Editing a minibinder against a Bacillaceae phage head-tail adapter protein

The target is a phage head-tail adapter protein from Bacillaceae.

Target sequence: MRFEQIDFYANVKIDEDVLGNPIYDTVVIGSHDGRFNNWSSEEIALLDREVTRTQRKLMTDAPLDIIKQADFIRVGDDRYSIINDKRDYVRWRILHVREYFT

Starting minibinder: SPEEAEARARSNLRRIRRVARYYLKLRRRRAELLRRRSGSGEIEEEIRRIERAMRRIRRIFKLAYRPSRKLEAEGAKEAARLLKAMLALQ

Predicted starting complex, target first:
């Protein structure tokens, strides 16, 4: 069983351009273990098809305050937005994430 | 790879510094607006926006100060130093 590094990012305004438009940068606010899981047969039966088709399940030990402050995550070279956080017992949480292209 | 991890750490450190510079700009702007305070609803709203942005930046630095890996320790030290400086200027 292999865990991956999940980097949690916050978007922060750092400047404005000459027209007054905001310029943003990103800051890593935490790095935690995580692992993509397959949807179970029960989840496929219970969840909307759009959810299971377009989203992935990610198990992580990141604290809730990191998850709540993050605007997106990175796993390897891929970026994901956090759609939903689900409570898990004890130490682990389940996130629903979708690929995030910029 | 170790080279990629090091490059990301340096990039994050540069980003932390840019955010800290922006915090100081916000602090200066807030001080200017406070000196010119006239009870205007527009000025009060701008002060509130700046205060919210400043609080968010402090919280982000507090989270980034919580190192999760040894390789990012330099980034965490710099974030802590900048947070301390930002708090001392309040």
């Amino acid at each position: 069983m292999r865990f991956e590094q999940i980097d949690f990012y916050a978007n922060v305004k750092i400047d404005e351009d000459v027209l007054g438009n905001p310029i943003y940068d990103t800051v890593v606010i935490g790095s935690h273990d995580g692992r993509f899981n397959n949807w179970s047969s029960e989840e496929i039966a219970l969840l909307d098809r759009e959810v299971t088709r377009t989203q992935r399940k990610l198990m992580t030990d990141a604290p809730l305050d990191i998850i709540k402050q993050a605007d997106f995550i990175r796993v390897g070279d891929d970026r994901y937005s956090i759609i939903n956080d689900k409570r898990d017992y004890v130490r682990w949480r389940i996130l629903h994430v979708r690929e995030y292209f910029t | 790879s170790p080279e990629e991890a090091e490059a990301r750490a340096r990039s994050n450190l540069r980003r932390i510094r840019r955010v800290a510079r922006y915090y100081l700009k916000l602090r200066r702007r807030r001080a200017e607006l406070l000196r010119r305070r006239s009870g205007s609803g527009e000025i009060e709203e701008e002060i509130r926006r700046i205060e919210r942005a400043m609080r968010r930046i402090r919280r982000i630095f507090k989270l980034a100060y919580r190192p999760s890996r040894k390789l990012e320790a330099e980034g965490a030290k710099e974030a802590a130093r900048l947070l301390k400086a930002m708090l001392a200027l309040q």

Every structure and binding outcome here was computed, not measured.

The first variant made the edit Tyr22→Arg in the binder's first helix, where the ring lay against the target's Lys13, Ile14 and Asp15. Under this edit, predicted affinity held steady. Arginine kept only Ile14, and the binder's Lys25 lost its salt bridge to the target's Asp15, losses with no apparent cost. The starting design remained the baseline.

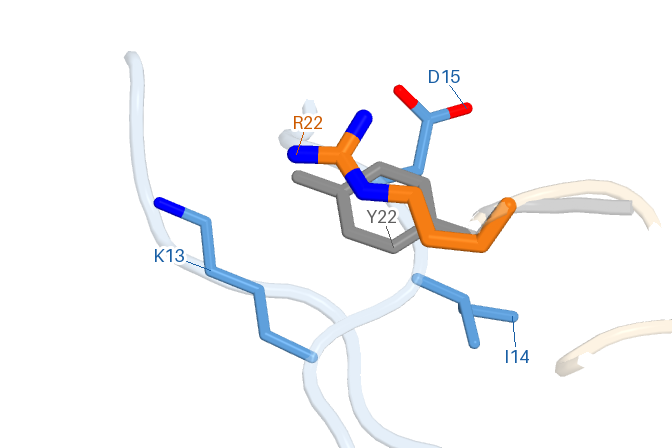
Tyr22→Arg beside Lys13, Ile14 and Asp15, with the old side chain gray, the new one orange and target residues blue. Throughout, dashed lines are the polar contacts of just the one model drawn; the discussion ignores those that don't recur across predictions.

Next came Arg15→Lys and Ser68→Glu. Arg15, in the first helix, paired with the target's Asp25 and hydrogen-bonded to Thr26, while Ser68, in the second, bonded to the target's Ser31 backbone. The prediction for the pair: a worse binder. No reliable binding arrangement emerged, and neither edit could be singled out.

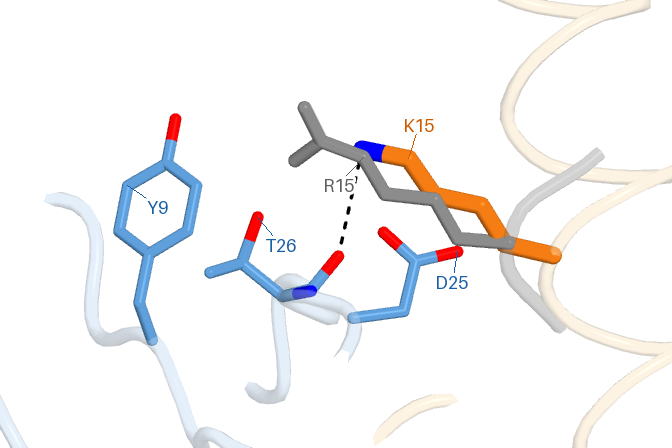
Arg15→Lys with the target's Tyr9, Asp25 and Thr26.

Arg15→Lys was then combined with Arg59→His, at a second-helix position touching the target's Gln69. Bottom line: predicted binding was unaffected. Lysine preserved the Asp25 salt bridge and Thr26 hydrogen bond, adding another to that threonine's backbone, and histidine still met Gln69. This tolerance made Glu68 the likelier cause of the previous loss. The baseline stayed.

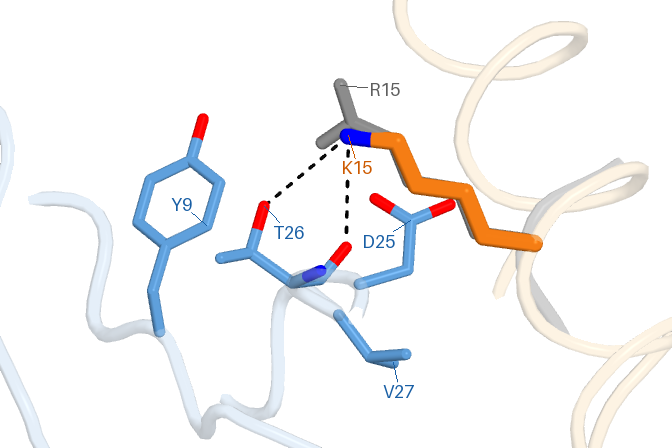
Arg15→Lys among the target's Asp25, Thr26 and Val27.

Arg8→Gln and Asn12→Ser both fell in the first helix. Arg8 sat near the target's like-charged Arg74, and Asn12 touched the target's Val28 and hydrogen-bonded to its backbone. Modelled binding with these edits held. Neither new residue kept a stable contact, so relief from repulsion may have offset the lost bond, or both mattered little. Neither was kept.

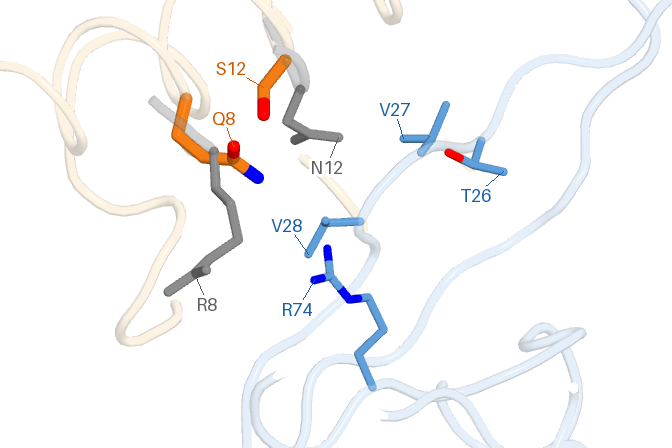
Arg8→Gln and Asn12→Ser near the target's Val28 and Arg74.

Arg8→Tyr also removed the charge near the target's Arg74, this time alongside Arg69→His, at a second-helix position without lasting target contact. Were the binder to take on both, the expected result would be no change in binding. Tyrosine hydrogen-bonded to the target's Asp7 and Tyr9, and histidine reached its Gln5, but these contacts apparently added little. The baseline stood.

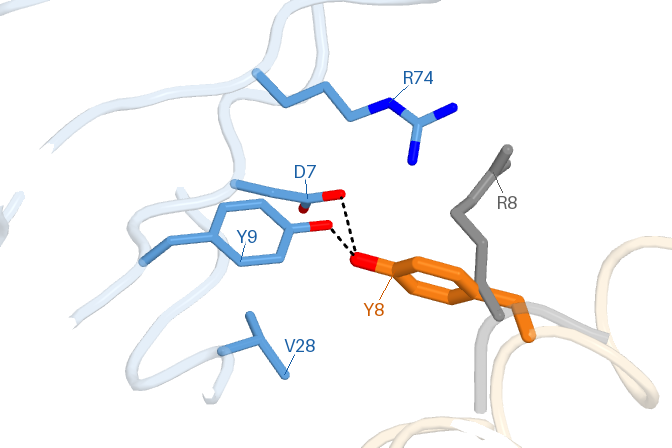
Arg8→Tyr with the target's Asp7, Tyr9 and Arg74.

Val19→Ile enlarged a first-helix side chain resting on the target's Val12. In the computational screen, it was predicted to leave binding unchanged. Isoleucine also reached the target's Ile14 and Val27, a reasonable fit for a hydrophobic patch, but alone it did not displace the baseline.

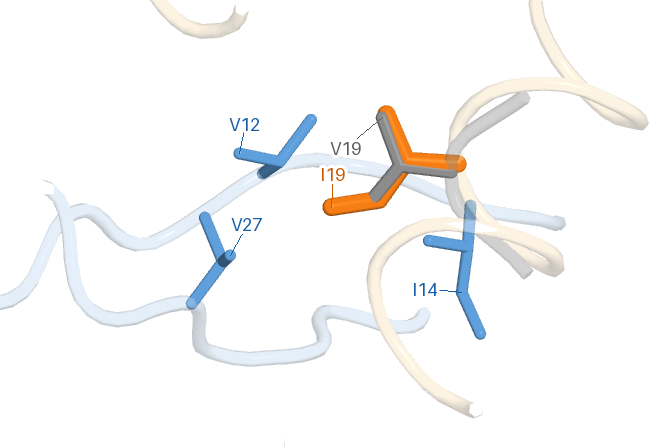
Val19→Ile facing the target's Val12, Ile14 and Val27.

Leu63→Trp came with Ser68→Thr, both in the second helix. Leucine nestled among the target's Ile29, Asp65, Ile66 and Gln69, and serine bonded to its Ser31 backbone. Under these edits, predicted affinity went down. The complex could not be modelled reliably. Tryptophan may have crowded the leucine site, though threonine could also have been responsible.

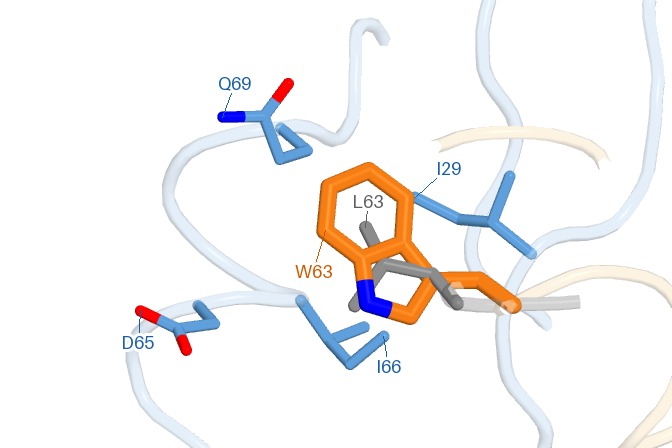
Leu63→Trp beside the target's Ile29, Asp65, Ile66 and Gln69.

Arg66→Val removed a salt bridge from the second helix to the target's Asp65. The computed outcome: no change in binding. Valine made no persistent contact, suggesting that the bridge was dispensable, as solvent-exposed ion pairs often are. The baseline kept arginine.

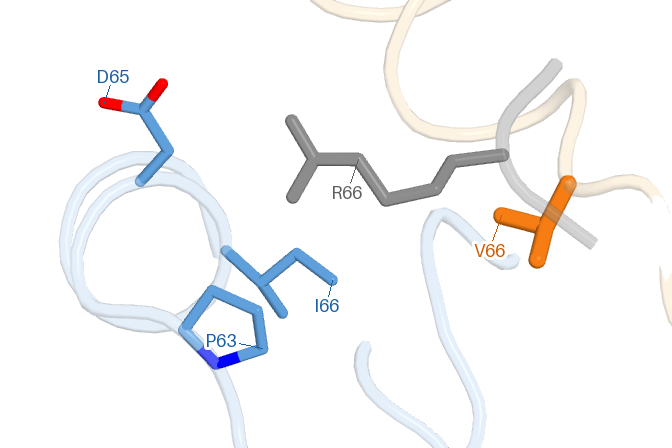
Arg66→Val near the target's Asp65 and Ile66.

Arg56→His and Ile60→Thr altered neighboring turns of the second helix. Arg56 bonded to the target's Asn11 backbone and paired with Asp71, while Ile60 lay against the target's Ala10 and Val27. Bottom line on the pair: poorer predicted binding. Its placement on the target was uncertain. Histidine is shorter and usually uncharged, and threonine brings a hydroxyl to a nonpolar surface, so either could have hurt.

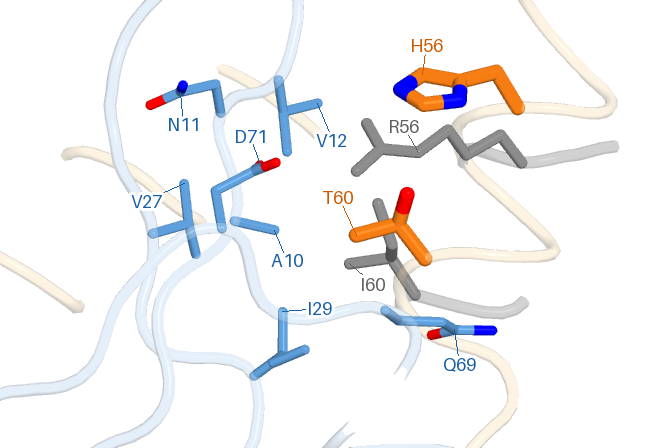
Arg56→His and Ile60→Thr with the target's Ala10, Asn11, Val27 and Asp71.

Arg15→Tyr and Leu63→Met changed the partner of the target's Asp25 and Thr26 and the side chain lodged by its Ile29 and Ile66. Predicted binding with them worsened. Again there was no trustworthy complex to inspect. Tyrosine cannot form a salt bridge, and methionine lacks leucine's branched shape, but their effects could not be separated.

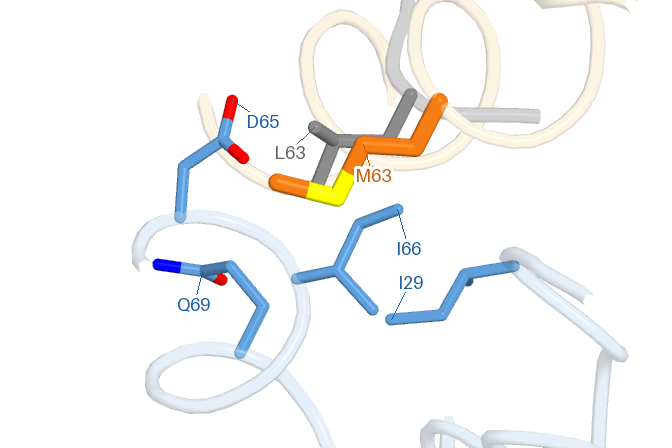
Leu63→Met among the target's Ile29, Asp65, Ile66 and Gln69.

Arg15→Lys and Val19→Ile were next combined, at the positions facing the target's Asp25 and Thr26, and its Val12. Were the binder to adopt both, the predicted result would be an improvement in binding. Lysine kept the salt bridge, leaned on Thr26 and bonded to its backbone, while isoleucine spanned Val12, Ile14 and Val27. The binder's Arg56 gained a bond to the target's Gln69 backbone, and Arg66 lost its bridge. Neither edit had helped before, so they may have worked together. This became the baseline.

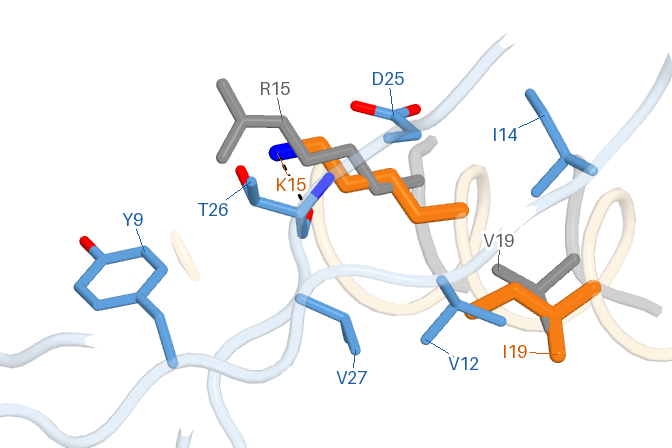
Arg15→Lys and Val19→Ile against the target's Val12, Ile14, Asp25, Thr26 and Val27.

Arg56→Val replaced the side chain now linking the target's Asn11 and Gln69 backbones and Asp71. The screen predicted that it would weaken binding. Valine held none of these partners, and the return of the binder's Arg66 salt bridge did not compensate. The site probably needed arginine's reach, charge and hydrogen-bond donors.

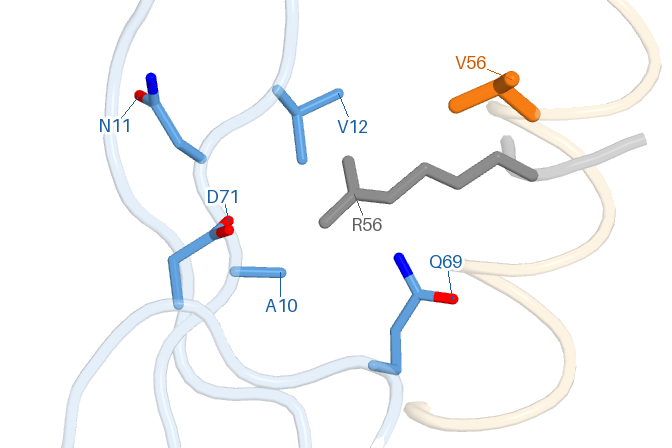
Arg56→Val with the target's Asn11, Gln69 and Asp71.

Asn12→Gln and Lys25→Arg changed the first-helix partners of the target's Val28 and Asp15, respectively. Under these edits, predicted affinity went up. Both kept their predecessors' interactions, while the binder's Lys15 lost its bridge to the target's Asp25. Longer side chains may have improved the geometry, but the contacts did not explain the gain or show which edit supplied it. Both joined the baseline.

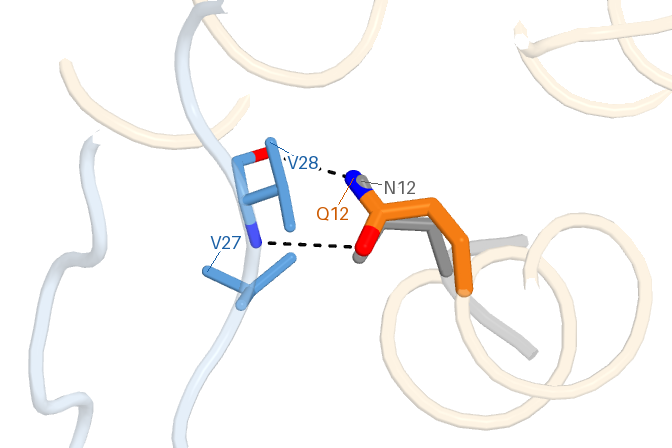
Asn12→Gln beside the target's Val27 and Val28.

Arg56→Val and Arg66→Leu removed salt bridges to the target's Asp71 and Asp65, both present in this baseline. The prediction: a far worse binder. Neither replacement engaged the target, and the binder's Arg59 and Ile60 lost contact with the target's Gln69 and Ala10, respectively. The second helix may have loosened, despite added contacts on the first. Val56 had already hurt alone, but Leu66's share was unknown.

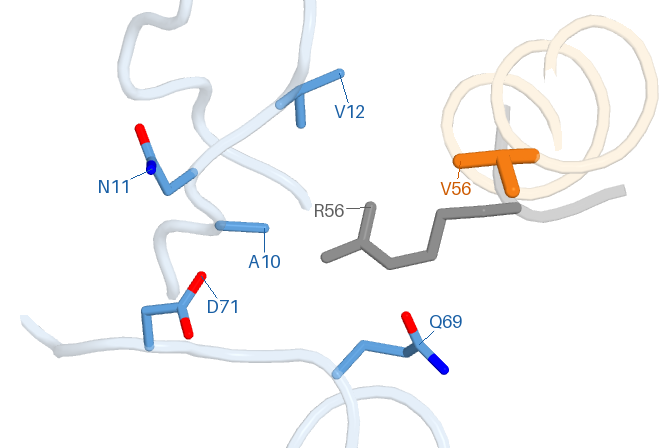
Arg56→Val near the target's Asn11, Gln69 and Asp71.

Tyr22→Arg returned on the current baseline, where the ring still covered the target's Lys13, Ile14 and Asp15. Bottom line this time: poorer predicted binding. Arginine touched Lys13 and Ile14 but lost Asp15, and its charge sat close to that of Lys13. That repulsion, not seen in the earlier neutral variant, may explain the difference.

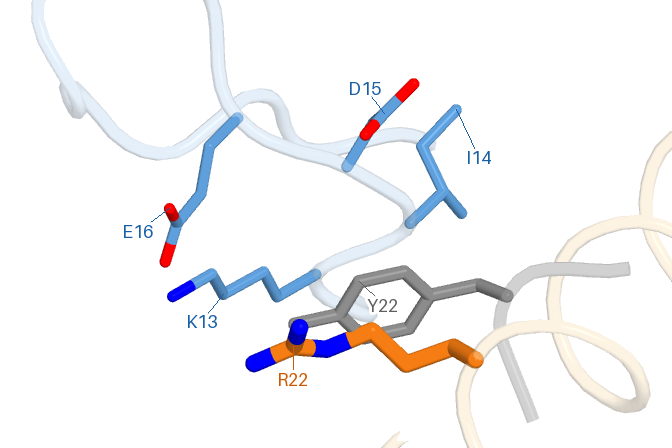
Tyr22→Arg with the target's Lys13, Ile14, Asp15 and Glu16.

Pro67→Tyr changed a second-helix residue that had no consistent target contact. Predicted binding with this edit improved greatly. The ring lay along the target's strand at Val28, Ile29, Gly30 and Ser31, and the binder's Gln12, Ile19 and Ile57 gained hydrophobic contacts. Glycine, having no side chain, probably left room for a flat ring, and removing proline may also have helped the helix. This became the baseline.

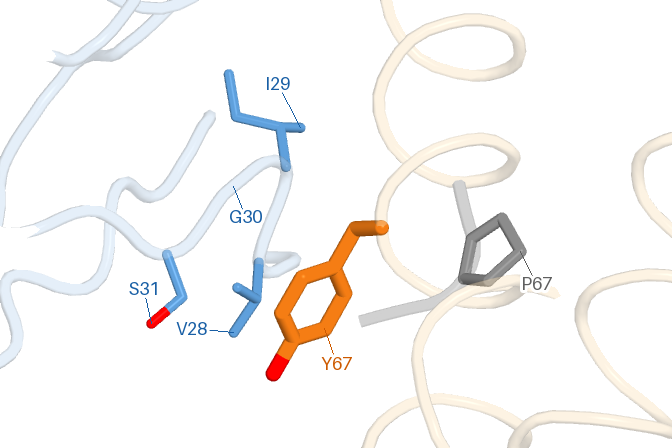
Pro67→Tyr along the target's Val28, Ile29, Gly30 and Ser31, with the old binder superimposed on the new pose.

Tyr22→Arg was then paired with Ile57→Met. Tyrosine covered the target's Lys13 through Asp15, and Ile57, in the second helix, touched its Val12. Were the binder to take on both, the expected result would be a large loss of binding. Arginine found a salt bridge with the target's Glu16 but again approached Lys13, and methionine kept Val12. The binder's Ile19 and Tyr67 lost the target's Ile14 and Ile29, respectively. Repulsion plausibly contributed, though methionine's role was not isolated.

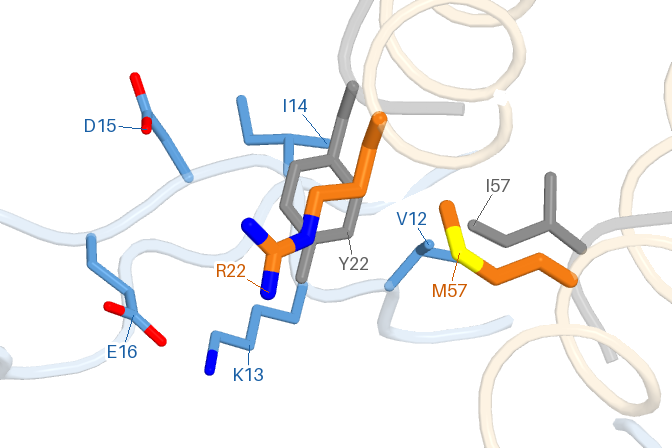
Tyr22→Arg and Ile57→Met with the target's Val12, Lys13, Ile14 and Glu16.

Ala80→Val changed a third-helix position with no regular target contact. The screen predicted unchanged binding. Valine also stayed clear of the target, which likely explains the result, and it was not kept.

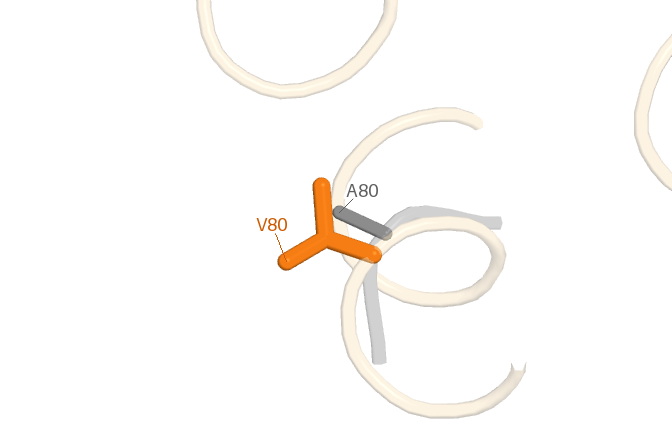
Ala80→Val, with no target residue close enough to draw.

The best design overall carried Asn12→Gln, Arg15→Lys, Val19→Ile, Lys25→Arg and Pro67→Tyr. It was predicted to bind far better than the start, with a confidently modelled interface.

Final sequence: SPEEAEARARSQLRKIRRIARYYLRLRRRRAELLRRRSGSGEIEEEIRRIERAMRRIRRIFKLAYRYSRKLEAEGAKEAARLLKAMLALQ

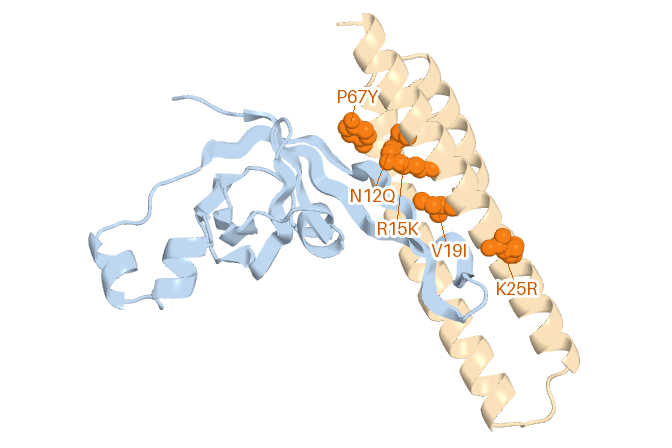
The final complex, with the target pale blue, the binder pale orange and side chains that differ from the start as orange spheres.

For this target, the predictions favor two helices laying nonpolar side chains over its strands. The clearest gain came from the binder's Tyr67 along the target's Val28 through Ser31. The binder's Ile19, Ile57 and Ile60 surrounded the target's Val12, Leu63 fitted by its Ile29 and Ile66, and Tyr22 covered its Lys13 through Asp15.

Around that core, the predictions favor long polar side chains. The binder's Arg56, reaching the target's Asp71 and nearby backbone, had the strongest support. Its Gln12 and Lys15 bonded to the target's Val28 and Thr26 backbones, while Arg18 and Arg25 paired with the target's Asp25 and Asp15. Binder positions 8, 59, 66 and 80 looked more forgiving.

The predictions argue against a short hydrophobic residue at binder position 56, and against arginine at 22 once the first helix carries the retained edits. Tyrosine at 15 and replacements at 57, 60, 63 and 68 also warrant caution, although each appeared only in paired edits.